Q: The target is the molybdenum cofactor carrier from Synechococcales, with this sequence: MSTGIPLLVGAGPLPELRMREACTALADCWGLDLSHICEGESPLKLLSDSAAQQGLVRLSGDAARQRPEGGSWLDALADWRHPLLLLVAGEPDGSVAGSAAAYTALCHQLGAPLIGLVQIGAQWNRLQRRRDGLPWIGWIPAAGTPERELALNHLVQHLSQRTVTAAATGAATPRP

The starting minibinder is: MPPKRRVTKEDFEELRRLYRRAKAALKAGDWKEFSRLFNELFDHKNTLDDDEAEEALRKIAAE

The two are predicted to dock like this:
Amino acid sequence: MSTGIPLLVGAGPLPELRMREACTALADCWGLDLSHICEGESPLKLLSDSAAQQGLVRLSGDAARQRPEGGSWLDALADWRHPLLLLVAGEPDGSVAGSAAAYTALCHQLGAPLIGLVQIGAQWNRLQRRRDGLPWIGWIPAAGTPERELALNHLVQHLSQRTVTAAATGAATPRP
Amino acid sequence: MPPKRRVTKEDFEELRRLYRRAKAALKAGDWKEFSRLFNELFDHKNTLDDDEAEEALRKIAAE
């Protein structure tokens, strides 16, 4: 599926510094500018602005919260068919919070175009993630993780194959 | 869950080989080989004690 650049959304609100650090690492590896939008801002600020959609945008707060103007950010993403990536904090025991499954189900129910899930931090276990039954794409390790360069590039490879942000020729786009 | 095992000399050498080959494949732009080696590295790593495997990879990455 080739889509536009996805909005970066926590599977529930994530600690701000942790989300910012992870999204910055992804943007740097992918070679994209990163900008920030808060859940309280109008979704039209992003969704009606083609220039704002040229880079990565991270949404702070809770994408599922009903906004005073009506609807959640997830409703708006569904209405505009704007792709999103769910960021999920990994746990030290190798598990992931139930919000991963809950937000995945919510995106599917609302029709928000979910590209997949990305684990933040903790250890990456491919077999455990397959057993979760969720559409995992990859892993953003914590800063200082020895595998960080490898993991970020593995994630970007998969994202580049799914988006139109790769170089326009397509000749250099790898496949897994 | 089966208990994870301690890192042997053979495990350390295998982690080093996989890490170096994955990094070389990445640098060469060989995405199929990179993806294969990345997966193999983590499949091997995850059979080993988490703390010992992380320590091993820190030493390997510092080389």

A: All structures and outcomes here are computed, with each substitution's effect inferred from a predicted complex and not measured.

Q: Tell me whether p.Asn46Tyr affects how the binder is predicted to bind the target.

A: It seems to: predicted binding weakens. Asn46, in the binder's second helix, hydrogen-bonds to the backbone of target Trp124 and rests against the neighboring Asn125. Tyrosine keeps the Asn125 contact but loses the hydrogen bond, which suggests that a short amide fits this target loop better.

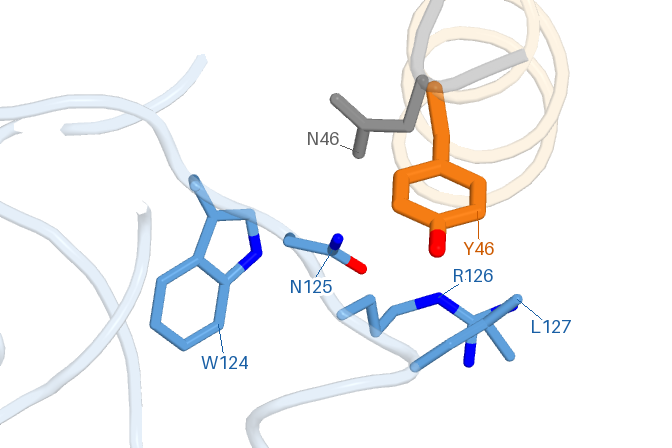
The p.Asn46Tyr site, with the old side chain in gray, the new one in orange, and target Trp124, Asn125, Arg126 and Leu127 in blue. In every panel, a dashed line is a polar contact in that particular model; the text goes by what most predictions agree on, which may be fewer bonds.

Q: Is the p.Trp31Val candidate a stronger or weaker predicted binder than the running best?

A: Neither, it is about on par. Binder Trp31, in the second helix, leans on target Gln157. The much smaller valine does too, and binder Phe34 now also reaches that glutamine. The large ring seems dispensable.

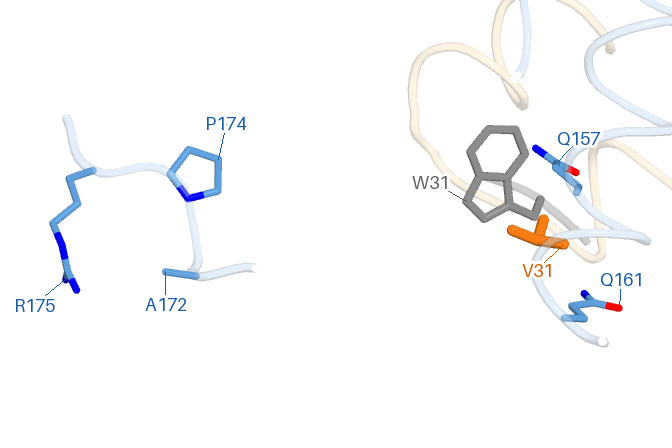
The p.Trp31Val site, with target residues including Gln157 and Gln161.

Q: Tell me if p.Glu10Ala compromises predicted binding.

A: It doesn't; it strengthens it in the model, and this candidate becomes the running best. Position 10, in the binder's first helix, has no lasting contact with the target as either glutamate or alanine, so contacts don't explain the gain. Alanine favors helices and removes a negative charge, either of which might help indirectly.

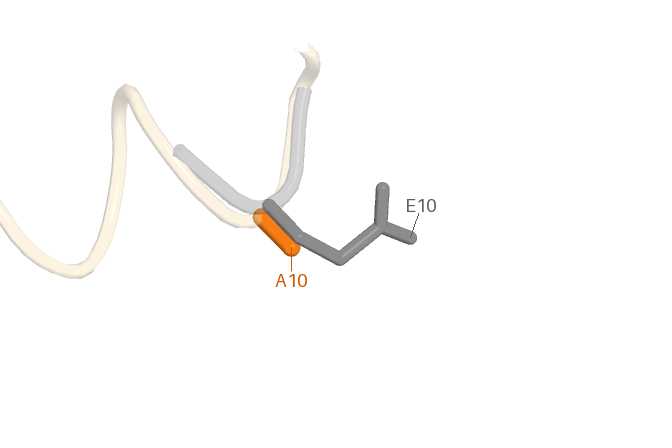
The p.Glu10Ala site, with no target residue near enough to draw.

Q: Does p.Glu54Asn do anything to predicted binding at all?

A: Not really, it's computed to be neutral. In the running best, Glu54 of the binder's third helix lies against target Pro146. Asparagine only grazes target Gln123, Pro146 and Glu147. Binder Arg58 also loses its contact with Pro146 and its hydrogen bond to the target's Gly144 backbone, apparently at little cost.

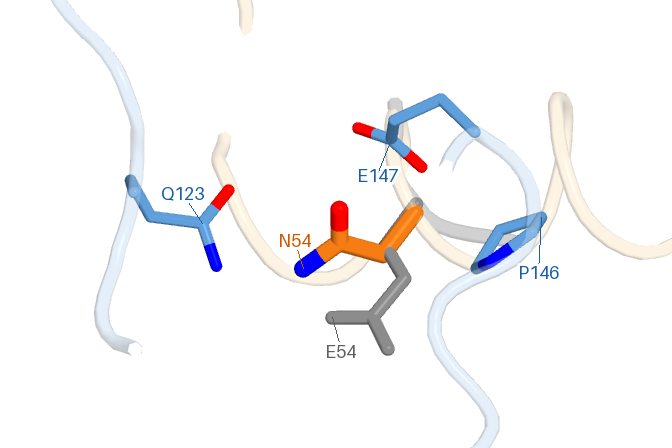
The p.Glu54Asn site, with target Gln123, Pro146 and Glu147.

Q: Tell me whether p.Glu54Lys, at the same position, affects modelled binding.

A: It doesn't appear to. Lysine merely brushes target Pro146, where glutamate sits firmly, and binder Arg58 again lets go of target Gly144 and Pro146. With negative, neutral and positive side chains faring alike, charge seems to matter little here.

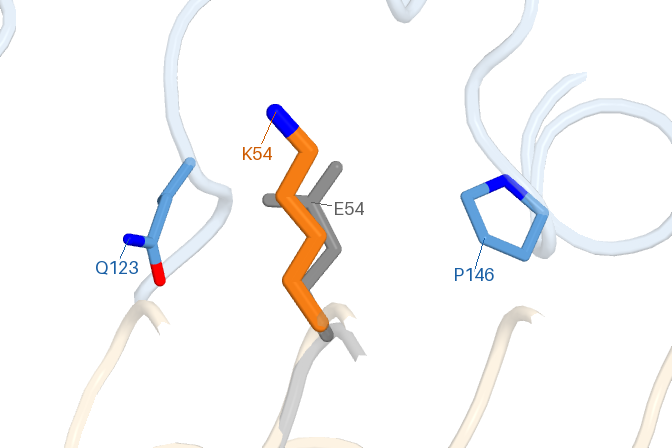
The p.Glu54Lys site, with target Gln123 and Pro146.

Q: Is the p.Trp31Asn candidate expected to bind more strongly or more weakly than the running best?

A: Neither, the prediction is about level. Asparagine takes over tryptophan's contact with target Gln157. That partner is polar itself, which may be why a small amide serves as well as a ring.

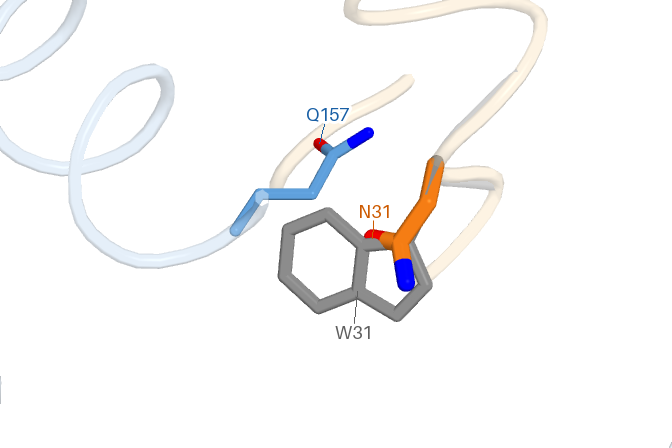
The p.Trp31Asn site, with target Gln157.

Q: Tell me if p.Phe34Met compromises binding in the model.

A: No, predicted binding is intact. Phe34, in the binder's second helix, nestles against Leu150, Asn153 and His154 on a target helix. Methionine, nonpolar and flexible, keeps those contacts. Binder Ala22 and Lys23 also settle against target Leu150, and binder Tyr19 hydrogen-bonds to the target's Pro146 backbone, but with no net gain, so phenylalanine stays.

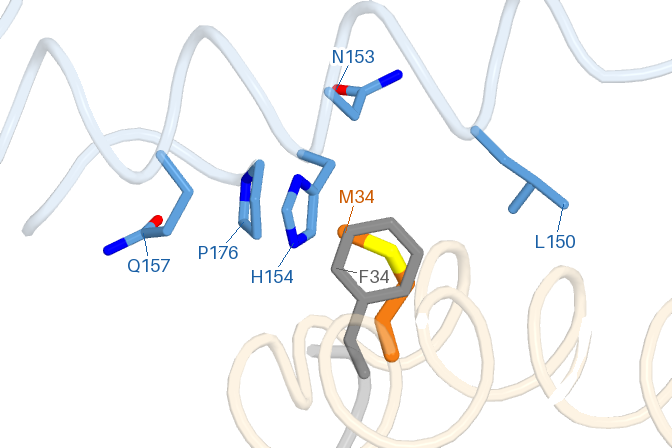
The p.Phe34Met site, with target residues including Leu150, Asn153 and His154.

Q: Does p.Phe34Tyr do anything to computed binding?

A: Yes, it is predicted to weaken it greatly. Tyrosine keeps phenylalanine's partners and adds a hydrogen bond to the backbone of target Leu150, which binder Ala22 now contacts too. The contacts alone don't explain the drop. Possibly the site is too snug for the hydroxyl, or burying it costs more than the bond repays.

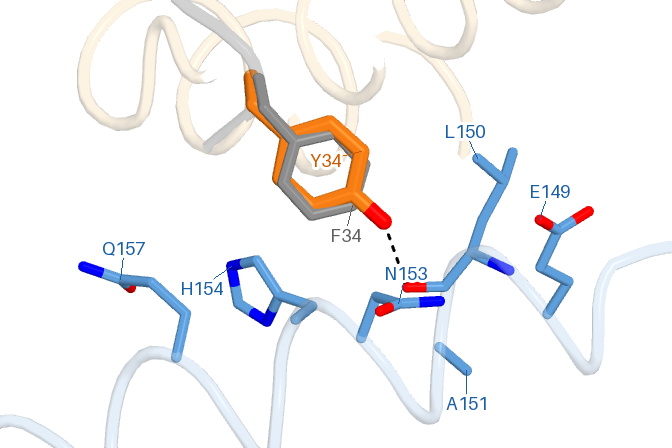
The p.Phe34Tyr site, with target residues including Leu150, Ala151, Asn153 and His154.

Q: Tell me whether p.Phe34Trp affects the predicted binding.

A: It seems to: modelled binding weakens sharply. Tryptophan still meets target Asn153 and His154 but gives up Leu150. Binder Phe38 parts from target Trp124, and binder Glu54 from target Pro146, while the binder's first helix gains the same contacts as with methionine. Both larger rings fare badly, which points to limited room at position 34.

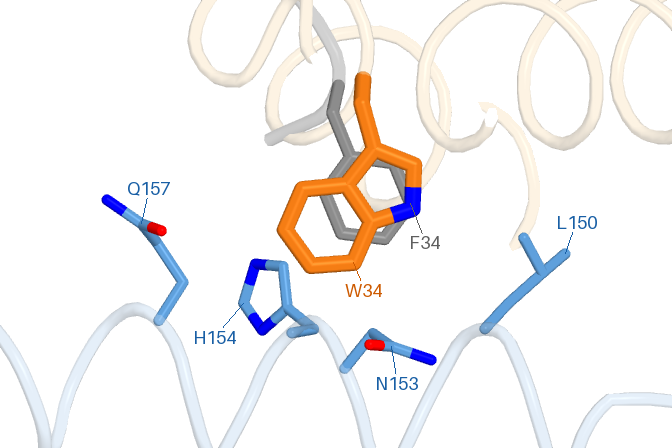
The p.Phe34Trp site, with target Leu150, Asn153, His154 and Gln157.

Q: Is the p.Trp31Gln candidate stronger or weaker than the running best in predicted binding?

A: Neither, it comes out much the same. Glutamine lies against target Gln157, as tryptophan, valine and asparagine do. The position seems indifferent to size and polarity across this range, and tryptophan remains.

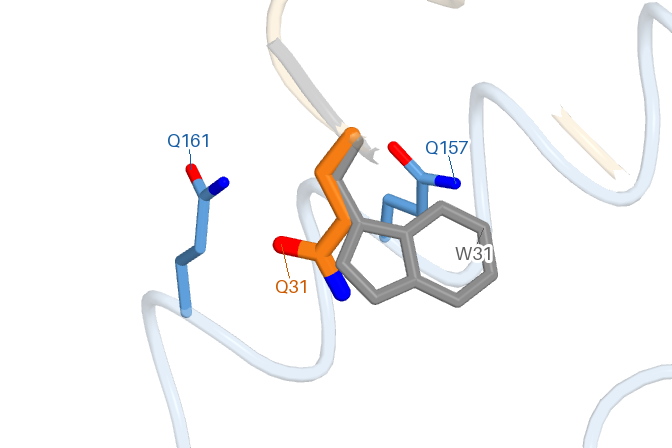
The p.Trp31Gln site, with target Gln157 and Gln161.

Q: Tell me if p.Ala22Val compromises modelled binding.

A: No, binding is expected to hold steady. Ala22, in the binder's first helix, only just reaches target Leu150, and valine's extra methyl groups make that a full contact. The nonpolar pairing is accommodated but brings no clear benefit, so it isn't kept.

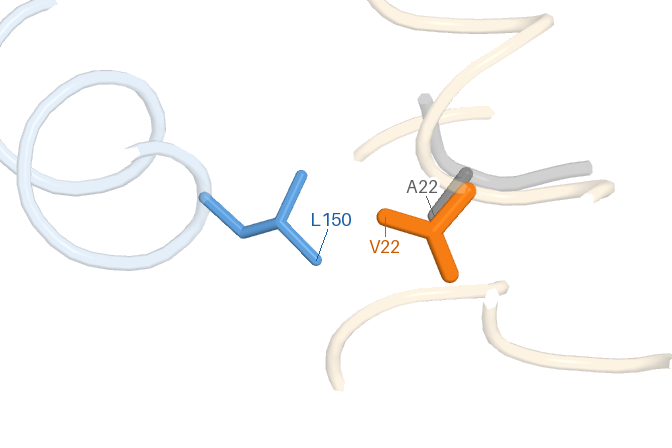
The p.Ala22Val site, with target Leu150.

Q: Does p.Leu26Lys change predicted binding at all?

A: Yes, it weakens it in the model. Leu26, further along the binder's first helix, rests on target Asn153. Lysine does too, and binder Ala22 gains contact with target Leu150, but the salt bridge between binder Lys23 and target Glu149 disappears. Losing that charge pair may account for the decline.

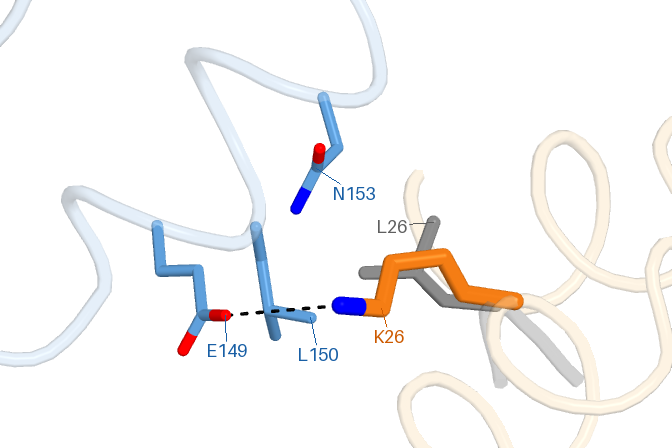
The p.Leu26Lys site, with target Glu149, Leu150 and Asn153.

Q: Tell me whether p.Leu26Tyr affects how the binder is expected to bind.

A: It seems to: computed binding weakens. Tyrosine preserves leucine's contact with target Asn153, yet binder Lys23 again loses its salt bridge to target Glu149. Since an aromatic and a charged replacement share this effect, the more compact leucine may let the helix sit where the bridge can form.

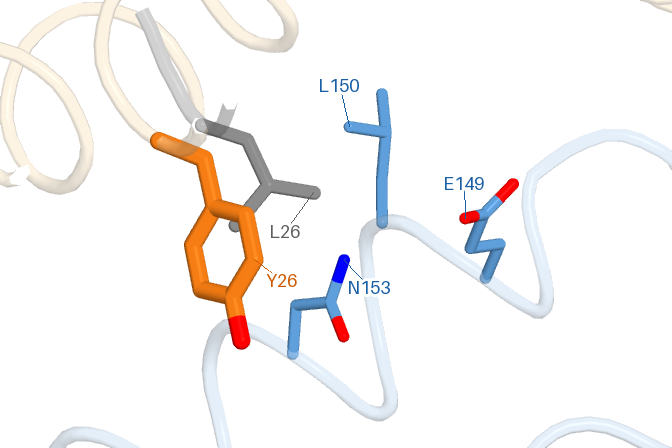
The p.Leu26Tyr site, with target Glu149, Leu150 and Asn153.

Q: Is the p.Phe42Met candidate a stronger or weaker predicted binder than the running best?

A: Stronger, by the prediction, so it becomes the running best, with Ala10 retained. Phe42, in the binder's second helix, touches target Trp124, Trp139 and Glu147. Methionine keeps Trp139 and Glu147 but leaves Trp124, as does binder Phe38. Lost contacts don't explain a gain, though a flexible chain may fit this partly aromatic, partly charged site better than a rigid ring.

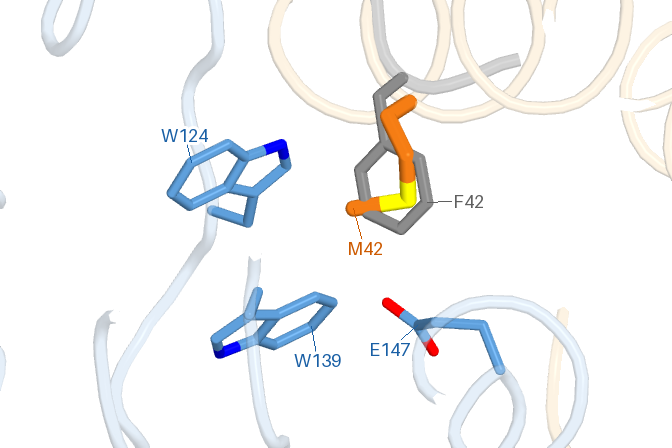
The p.Phe42Met site, with target Trp124, Trp139 and Glu147.

Q: Tell me if p.Asp50Glu compromises the computed binding.

A: No, predicted binding is preserved. Asp50, in the binder's third helix, hardly reaches target Gln123. Glutamate, one carbon longer, lies against it and forms a hydrogen bond. That brings no clear advantage, perhaps because water satisfies these polar groups about as well, and aspartate stays.

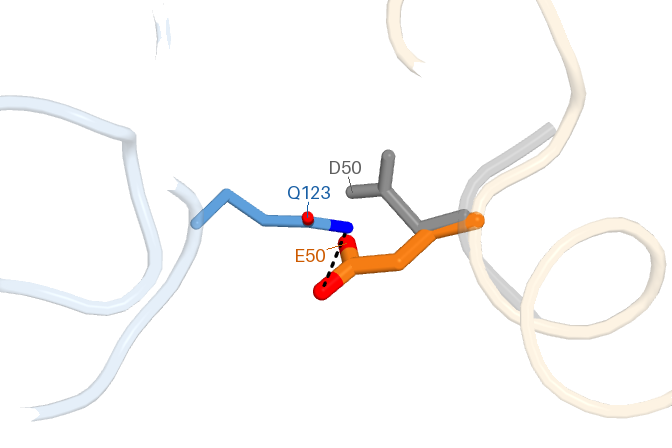
The p.Asp50Glu site, with target Gln123.

Q: Does p.Glu40Gln do anything to binding in the model?

A: Not really, it's predicted to be neutral. Position 40 is in the binder's second helix, but neither glutamate nor glutamine there engages the target consistently. Removing a negative charge away from the interface is therefore no guarantee of a gain.

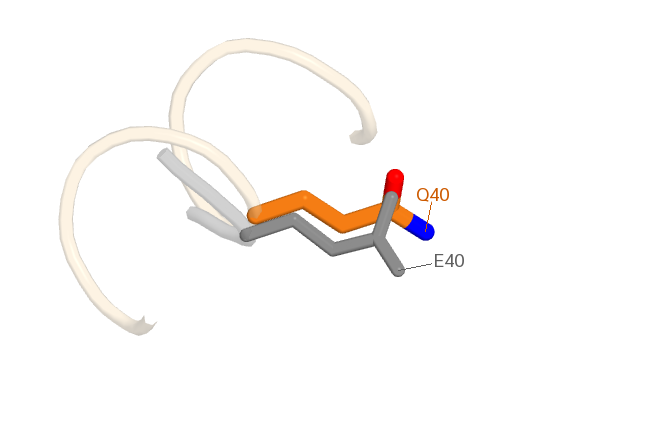
The p.Glu40Gln site, with no target residue within drawing range.

Q: Tell me whether p.Arg20His affects predicted binding.

A: It doesn't appear to. Neither arginine nor histidine at this spot in the binder's first helix keeps up a contact with the target, which fits the unchanged prediction.

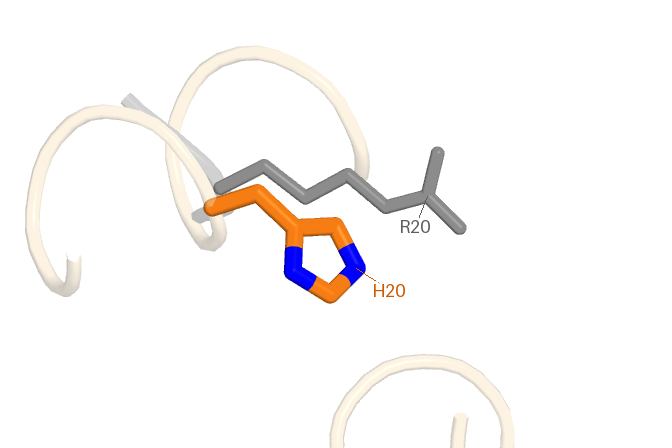
The p.Arg20His site, with no target residue close enough to show.

Q: Is the p.Met42Arg candidate expected to be a stronger or weaker binder than the running best?

A: Stronger in the model, and it is the new running best. Methionine simply touches target Trp139 and Glu147. Arginine lies against target Trp124 and Trp139, forms a salt bridge with Glu147, and hydrogen-bonds to Gln123 and the Trp124 backbone. Its flexible stem and charged tip plausibly satisfy both the aromatic and polar sides of the site. Elsewhere, binder Lys23 gains contact with target Leu150, while binder Lys45 loses its hydrogen bond to target Gln123 and binder Glu54 comes near the like-charged target Glu147.

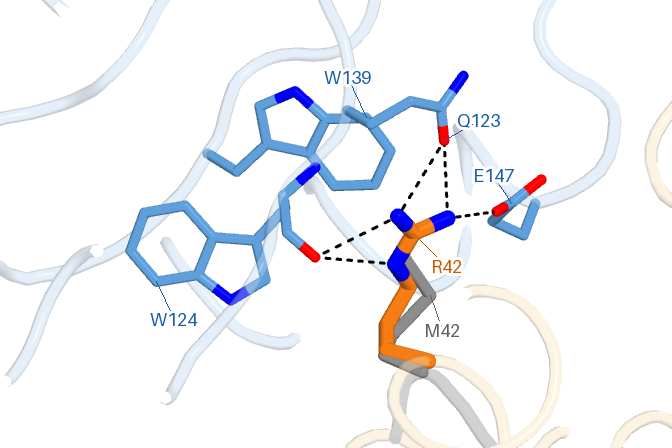
The p.Met42Arg site, with target Gln123, Trp124, Trp139 and Glu147.

Q: Tell me if p.Asn46Tyr compromises predicted binding now that Ala10 and Arg42 are in place.

A: Yes, predicted binding is severely compromised. Tyrosine still touches target Asn125 and now hydrogen-bonds to it, but asparagine's bond to the target's Trp124 backbone is gone. Binder Arg58 also loses its bond to target Gly144, though that loss is tolerated in the position 54 candidates. The Trp124 bond vanishes in both Tyr46 candidates, making it the likelier cause.

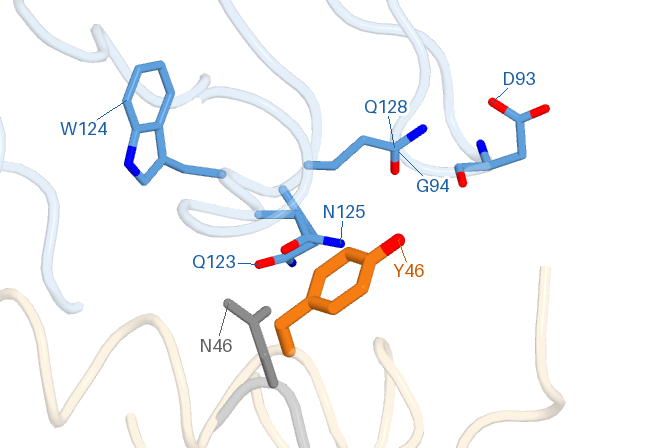
The p.Asn46Tyr site in the Arg42 design, with target residues including Gln123, Trp124 and Asn125.

Q: Which design is best overall?

A: The one carrying p.Glu10Ala and p.Phe42Arg, the latter reached through methionine. It is predicted to bind far better than the starting design, with a confidently modelled interface. Its sequence is: MPPKRRVTKADFEELRRLYRRAKAALKAGDWKEFSRLFNELRDHKNTLDDDEAEEALRKIAAE

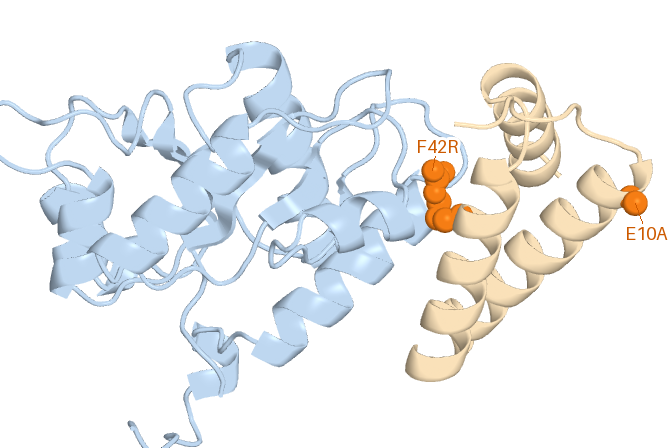
The whole final complex, with the target in pale blue, the binder in pale orange, and side chains that differ from the start as orange spheres.

Q: What does this target want from a binder?

A: The predictions favor a second helix that serves both a polar and a largely nonpolar patch. At the polar one, they prefer arginine at binder position 42, facing target Gln123, Trp124, Trp139 and Glu147, and asparagine at 46, bonding to the Trp124 backbone. Binder Lys45 and Asp43 add salt bridges to target Glu147 and Arg126, though neither is varied here.

Along the target helix bearing Leu150 and His154, the predictions favor a moderately sized nonpolar residue at binder position 34, phenylalanine or methionine. Binder Tyr19, Ser35 and Phe38, also unvaried, complete that patch. Leucine is preferred at 26, apparently preserving the bridge from binder Lys23 to target Glu149. Away from the interface, alanine is favored at 10, for unclear reasons.

Binder positions 20, 22, 31, 40, 50 and 54 tolerate the substitutions tried. The predictions argue against tyrosine or tryptophan at 34, lysine or tyrosine at 26, and tyrosine at 46, and they suggest that a new hydrogen bond is no benefit in itself unless the side chain also fits its site.